Student: The site on this target poses a mixed chemical problem. Its middle is greasy and rich in methionine, with M33, M60, M62, I64, P65 and V67 close together, while the acids E5, E9, E50 and E63 sit around it. A binder has to cover the oily part without stranding charge there, and still find partners for the acids. The target is the biotin carboxyl carrier protein of glutaconyl-CoA decarboxylase, and K61, between two of those methionines, is the lysine that normally carries biotin.

The target sequence: MWEGERLIEAQLKRGGKTQVADQSKGTPVVVPMVGKIIAVDVKVGDKVEENSQMALLEAMKMEIPVVAPVSGTIKELNVSVGQTVQADTVLAVIE
The starting binder, a minibinder of 89 residues: MKELFKLFLVDGRNVELVAVSEDFEELKRRARELAKEKLKDSKDKYYQINRMIKDEEGRIYEAPFLFVRKENGKVVILEFPAGVEEEEQ

The predicted pose of the binder on its target:
């Protein structure tokens, strides 16, 4: 039983072309698991560096940083502090 | 498809990239050793491994994959479970 391999495959399907991101706009930042947004450290128009913290997700009794997967500018921001989110939520788009 | 693992040290709201590797098992072993050697009992300081995938269209997907912390003097590893179909064929 390959739990890690199936997780990877499911994430790839959720990040697929038709459901997760606008193909013309940039890199989506997706929420990795169900949880609650307890901080948002960016706003539309901000420049971010790869690996910098964008938001803080409360899950598994931990405060988990959501980091920027690429450097760029925040084009969209789709979550707010206090919001409960699901694993396939697009938190932001970096262009 | 390209796959890369990133090891971060999380210290409160500070996130530091420690290592990057294509070899998850080696990075997991490194994280375990670092936790044993450098962490104290703290809920605010731990190691996190993210998995990053770049698809054929250049889209990047990154998510937490494993966490290593110290609790009561012991290294504790938390693997991230996701919705998974458990079929073996």
């Amino acid at each position: 039983m390959w739990e890690g391999e199936r997780l990877i495959e499911a994430q790839l399907k959720r990040g697929g072309k038709t459901q997760v991101a606008d193909q013309s706009k940039g890199t989506p930042v997706v929420v990795p698991m169900v949880g609650k947004i307890i901080a948002v450290d960016v706003k539309v128009g901000d420049k971010v560096e790869e690996n910098s913290q964008m938001a803080l997700l409360e899950a598994m009794k931990m405060e988990i940083p959501v980091v920027a997967p690429v450097s760029g500018t925040i084009k969209e921001l789709n979550v707010s502090v206090g919001q409960t989110v699901q694993a396939d939520t697009v938190l932001a788009v970096i262009e | 498809m390209k796959e890369l693992f990133k090891l971060f040290l999380v210290d409160g709201r500070n996130v530091e990239l420690v290592a990057v590797s294509e070899d998850f098992e080696e990075l997991k072993r490194r994280a375990r050793e670092l936790a044993k050697e450098k962490l104290k009992d703290s809920k605010d300081k731990y190691y996190q491994i993210n998995r990053m995938i770049k698809d054929e269209e250049g889209r990047i997907y990154e998510a937490p994959f494993l966490f290593v912390r110290k609790e009561n003097g012991k290294v504790v590893i938390l693997e991230f479970p996701a919705g998974v179909e458990e079929e073996e064929q």

Tutor: One caution first: nothing here was tested at the bench, and both the structures and the effects on binding are a model's predictions. Whether any of these designs really binds is unknown. In the starting model, the binder's K6 forms a salt bridge with the target's E50, F8 lies against N51, V10 and V15 cover P65, and F67 reaches M60, M62 and I64. Each mutation is judged against the running best, which at first is the starting design.

Student: The first round is I60L, on the binder's fourth strand. It swaps one greasy side chain for another of the same size. What happens?

Tutor: Predicted affinity stays level, so the starting design remains the running best. I60 rests against the target's V70, and L60 does the same. The likely reason is that both side chains are similarly sized and nonpolar, so V70 sees little difference.

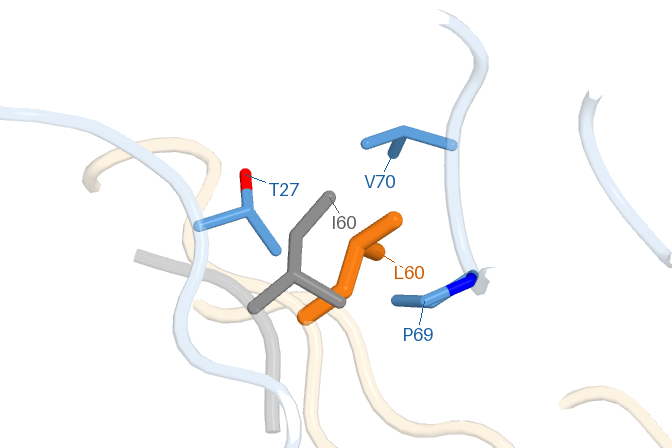
Close-up of I60L, with the old side chain in gray, the new one in orange and the target's T27, P69 and V70 in blue. Only one of the repeated predictions is pictured each time, with dashes for its possible hydrogen bonds; the text counts only contacts that most of the models share.

Student: The same position next takes a charge: I60E.

Tutor: Predicted affinity falls, and the mutation is dropped. The contact with V70 disappears, leaving E60 only faintly in touch with the target's T27 and P28. The binder also settles differently, and Y46 loses its contact with M62. A negative charge probably suits this nonpolar spot poorly.

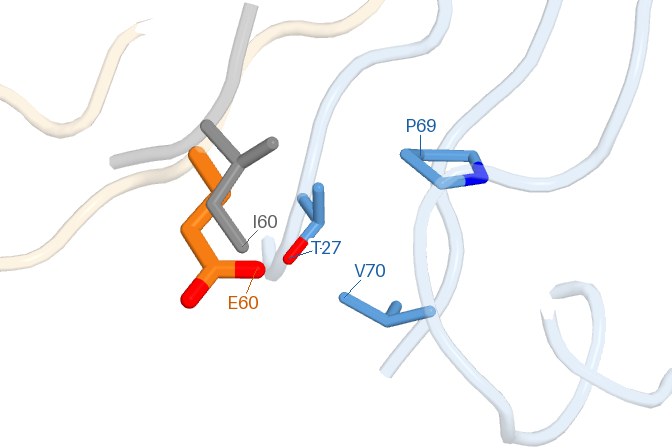
Close-up of I60E beside the target's T27, P69 and V70.

Student: Now three at once, still on the starting design: R51F+R59N+E86W. Position 51 is on the third strand, 59 on the fourth, and 86 in a loop near the end of the chain.

Tutor: Together they leave predicted affinity about where it was, and none is kept. R51 lies along the target's I8, whereas F51 moves over to the acids E5 and E9. Neither 59 nor 86 has a steady target contact before or after. The binder shifts, bringing its own E3 near E5 and E9, where like charges should repel. With three mutations together, their separate effects can't be told apart.

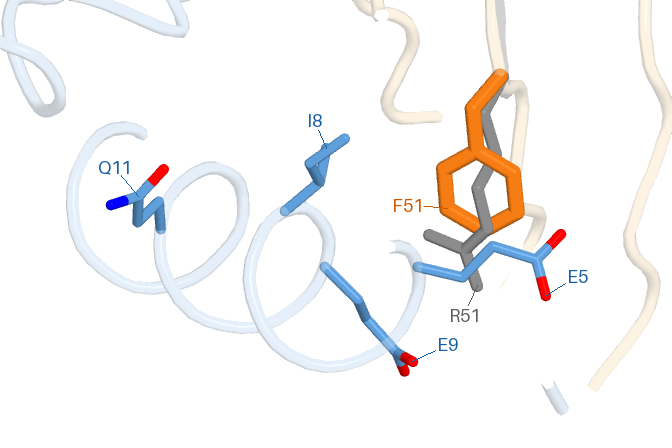
Close-up of R51F beside the target's E5, I8, E9 and Q11.

Student: F80Y is on the fifth strand. It keeps the ring and adds a hydroxyl.

Tutor: No real change is predicted, so F80 stays. Both rings rest against the target's M33 and M60. The shared aromatic ring probably accounts for the tie, with the hydroxyl adding nothing visible.

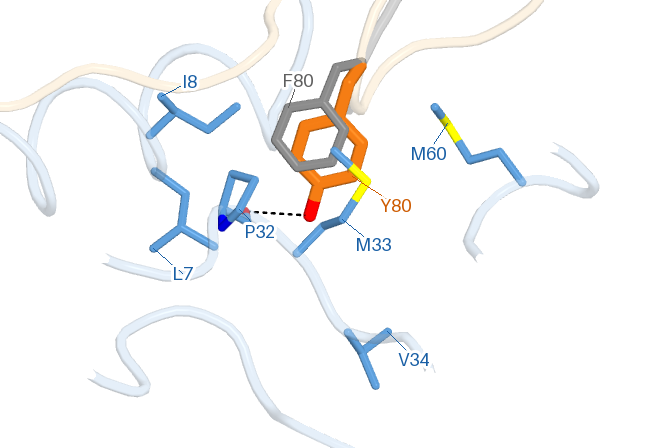
Close-up of F80Y beside the target's L7, I8, P32, M33, V34 and M60.

Student: Another set of three: I60V+A82G+E86V. The first is on strand four, the other two in the loop near the end.

Tutor: Predicted affinity barely moves, and the set is not carried forward. V60 keeps the contact with the target's V70, which fits a spot that accepts a somewhat smaller greasy side chain. Positions 82 and 86 have no steady contact in either version. Elsewhere I53 picks up I8 and Y61 picks up L12, while Y46 lets go of M62.

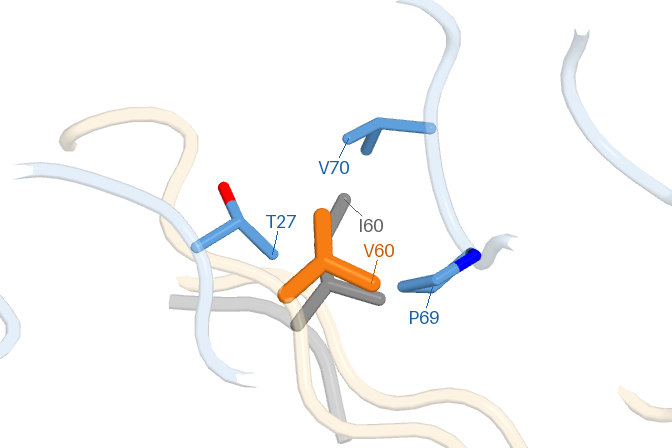
Close-up of I60V beside the target's T27, P69 and V70.

Student: Y46M, on the third strand, replaces a polar-edged ring with a flexible, sulfur-containing chain.

Tutor: This mutation is predicted to improve binding, and M46 is carried forward. The contacts don't explain why. Y46 touches M62 and hydrogen-bonds to the backbone of E63; M46 makes only faint contact with M62, E63 and P65. The binder shifts, and its R13 forms a salt bridge with the target's D41, but that bridge also appeared with I60L and I60E, neither of which helped.

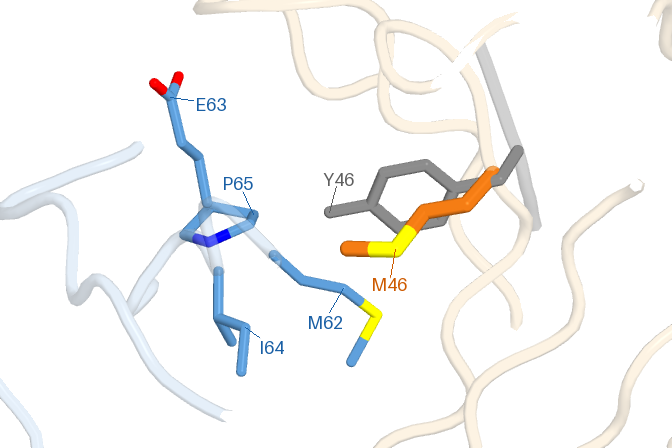
Close-up of Y46M beside the target's M62, E63, I64 and P65.

Student: With M46 in place, E79N removes a negative charge from the fifth strand.

Tutor: The prediction is a tie, so E79 stays. Neither side chain has a steady contact with the target, which probably explains why losing the charge matters so little.

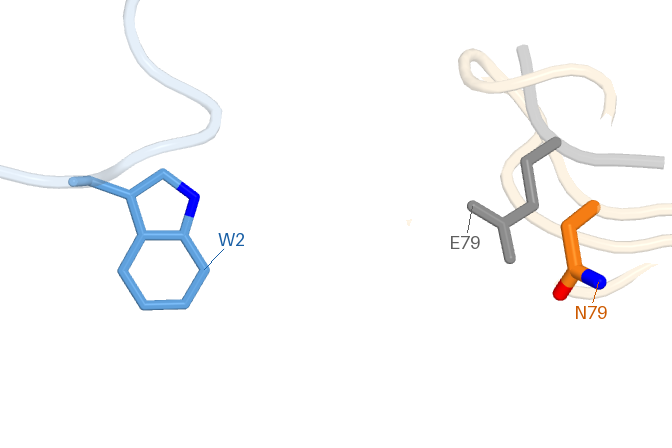
Close-up of E79N, with the target's W2 nearby.

Student: A82E does the opposite, adding a negative charge in the loop after that strand.

Tutor: Again predicted affinity is essentially unchanged, and A82 is kept. The target is out of steady reach of both side chains, so the new charge probably has nothing close by to attract or repel.

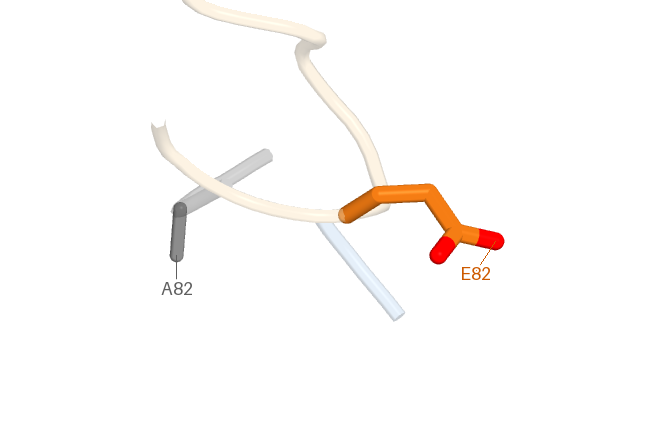
Close-up of A82E, with the old binder laid onto the new pose and no target residue close enough to draw.

Student: R59K keeps the positive charge on strand four but changes the group that carries it.

Tutor: It makes no clear difference to predicted affinity, and R59 remains. Yet the contacts do change: R59 has no steady partner, while K59 lies along the target's Q23 and hydrogen-bonds to its backbone. One new polar contact may simply be worth little at this spot.

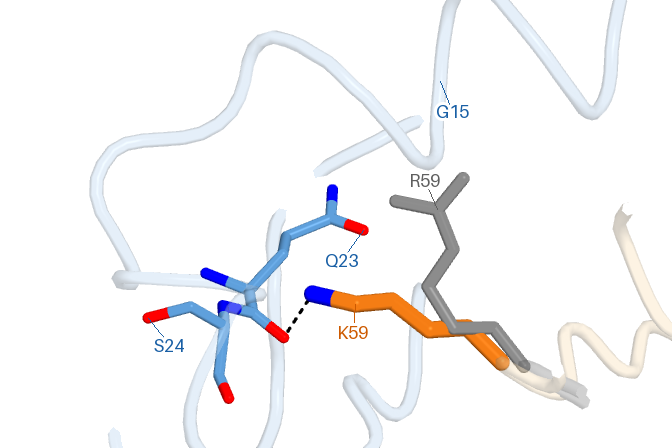
Close-up of R59K beside the target's G15, Q23 and S24.

Student: F8H, on the first strand, trades a nonpolar ring for a smaller, more polar one.

Tutor: Predicted affinity falls, so F8 stays. H8 still lies against the target's N51 and even gains a hydrogen bond to it, while V15 finds V67. The extra bond evidently doesn't make up for what is lost, which is probably the larger, greasier ring.

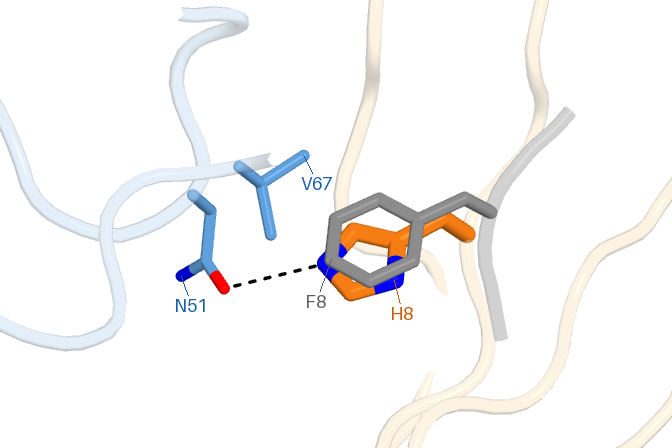
Close-up of F8H beside the target's N51 and V67.

Student: Next come M52R+L78I+F80Y, one on strand three and two on strand five.

Tutor: The trio is predicted to improve binding, and all three are carried forward alongside M46. R52 is the most visible change: M52 had no steady contact, but R52 forms a salt bridge with the target's E50 and a hydrogen bond to the backbone of P69. I78 keeps L78's contact with M62, and Y80 touches M60 as well as M33. Opposite charges make R52 a plausible contributor, but no round isolates it. F80Y alone made no difference in the starting design.

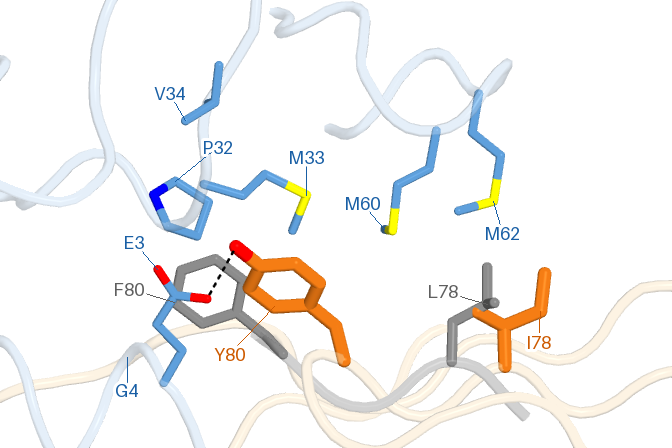
Close-up of F80Y and L78I beside the target's E3, G4, P32, M33, V34, M60 and M62.

Student: I53V trims a greasy side chain on the third strand.

Tutor: Predicted affinity holds steady, and I53 is kept. V53 rests against the target's L12, where I53 had no steady contact in the running best. The two side chains are alike in character, which probably makes them interchangeable here.

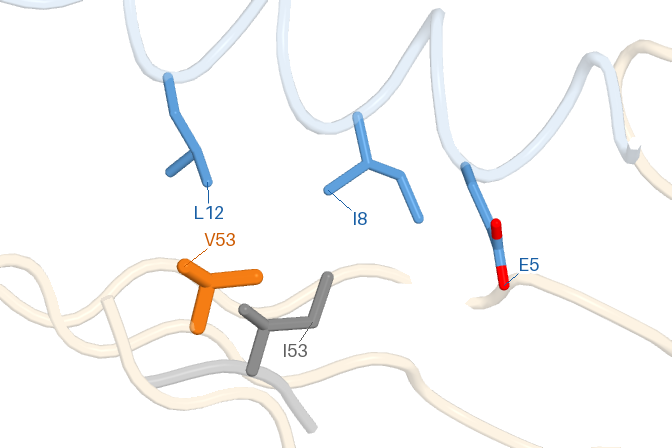
Close-up of I53V beside the target's E5, I8 and L12.

Student: P64A, on the fourth strand, takes away a rigid ring and leaves a small methyl group.

Tutor: Predicted affinity rises, and A64 joins the running best. Direct contact actually shrinks: P64 touches the target's P32 and I64, while A64 keeps only P32. Elsewhere F8 gains V67. Perhaps the smaller residue lets the neighbors fit better, though the contacts can't prove it.

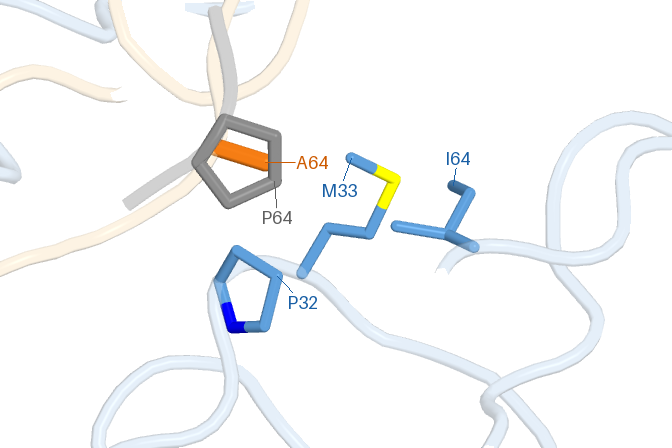
Close-up of P64A beside the target's P32, M33 and I64.

Student: Then K54E+R59K+I60V, the first on strand three and the others on strand four.

Tutor: As a group they neither help nor hurt in the prediction, so the running best keeps K54, R59 and I60. V60 holds on to the target's V70. K59 has no steady contact this time, so its earlier link to Q23 isn't dependable, and position 54 has none in either form. The binder shifts, with V15 gaining V67 and Y61 losing I8. The tie belongs to the set, not to any one member.

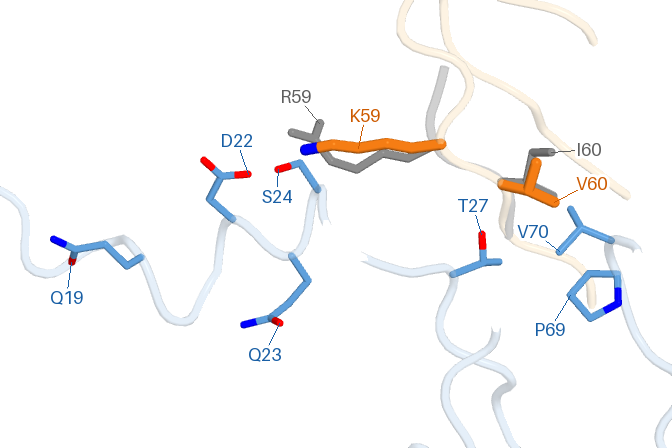
Close-up of I60V and R59K beside the target's Q19, D22, Q23, S24, T27, P69 and V70.

Student: F8L returns to the first strand, this time with a side chain that is greasy but not aromatic.

Tutor: This one is predicted to impair binding, and F8 stays again. F8 lies against the target's N51 and V67; L8 only grazes them. K6 also loses its packing against N51. Since L8 is nonpolar too, greasiness alone seems not to be enough, and the size of the aromatic ring probably matters.

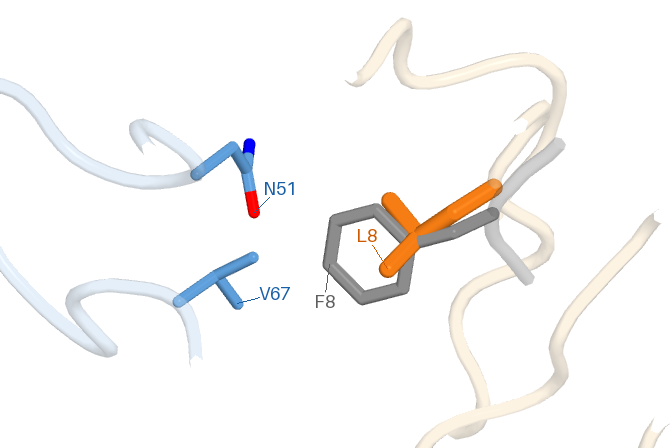
Close-up of F8L beside the target's N51 and V67.

Student: And V10T, also on strand one, puts a hydroxyl where a methyl was?

Tutor: Predicted affinity comes out about even, and V10 is retained. Both side chains rest against the target's P65. They are nearly the same size, which probably keeps that contact intact, even though Y61 loses I8 and V30 elsewhere.

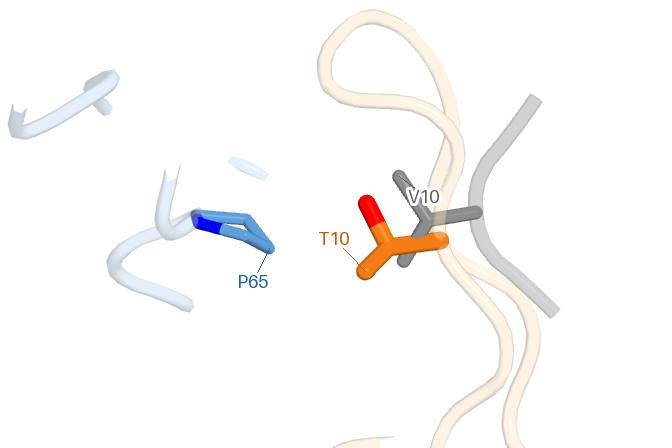
Close-up of V10T beside the target's P65.

Student: So which design finishes as the overall best?

Tutor: The one from the P64A round, which carries Y46M+M52R+L78I+F80Y+P64A. Its predicted affinity is far higher than the starting design's, and its interface is modelled with confidence.

The final binder sequence: MKELFKLFLVDGRNVELVAVSEDFEELKRRARELAKEKLKDSKDKMYQINRRIKDEEGRIYEAAFLFVRKENGKVVIIEYPAGVEEEEQ

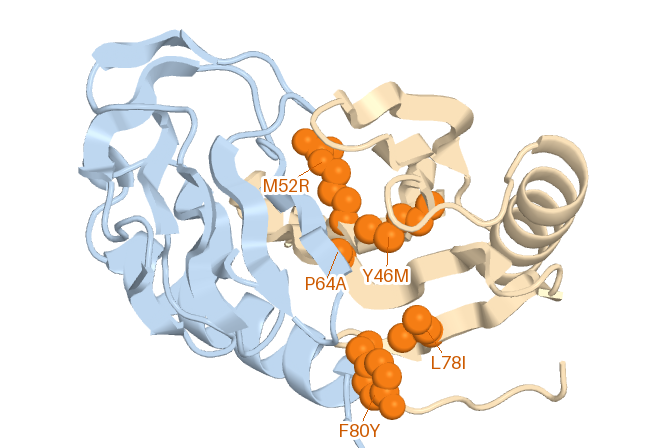
The whole final complex, with the target in pale blue, the binder in pale orange and the side chains that differ from the start as orange spheres.

Student: What does this target want from a binder, then?

Tutor: The predictions favor a large nonpolar ring at position 8, against N51 and V67; both histidine and leucine cost affinity there. Position 60, beside V70, wants an uncharged greasy side chain. Isoleucine and leucine do equally well, valine was level in both sets that included it, and glutamate should be avoided.

At 46 methionine is favored over tyrosine, and at 64 alanine over proline, though the contacts explain neither fully. An arginine at 52 is a sensible match for E50, but its credit is shared with I78 and Y80. Position 10 accepts valine or threonine against P65, and 53 accepts isoleucine or valine.

In the final model, K6 also pairs with E50, and F67 covers M33, M60, M62 and I64. They look important, but neither was varied, so that remains an inference. Changes at 79 and 82, which lack steady contacts, are predicted to matter little. Nor is a new hydrogen bond a reliable sign of gain: H8 and K59 each formed one without raising predicted affinity.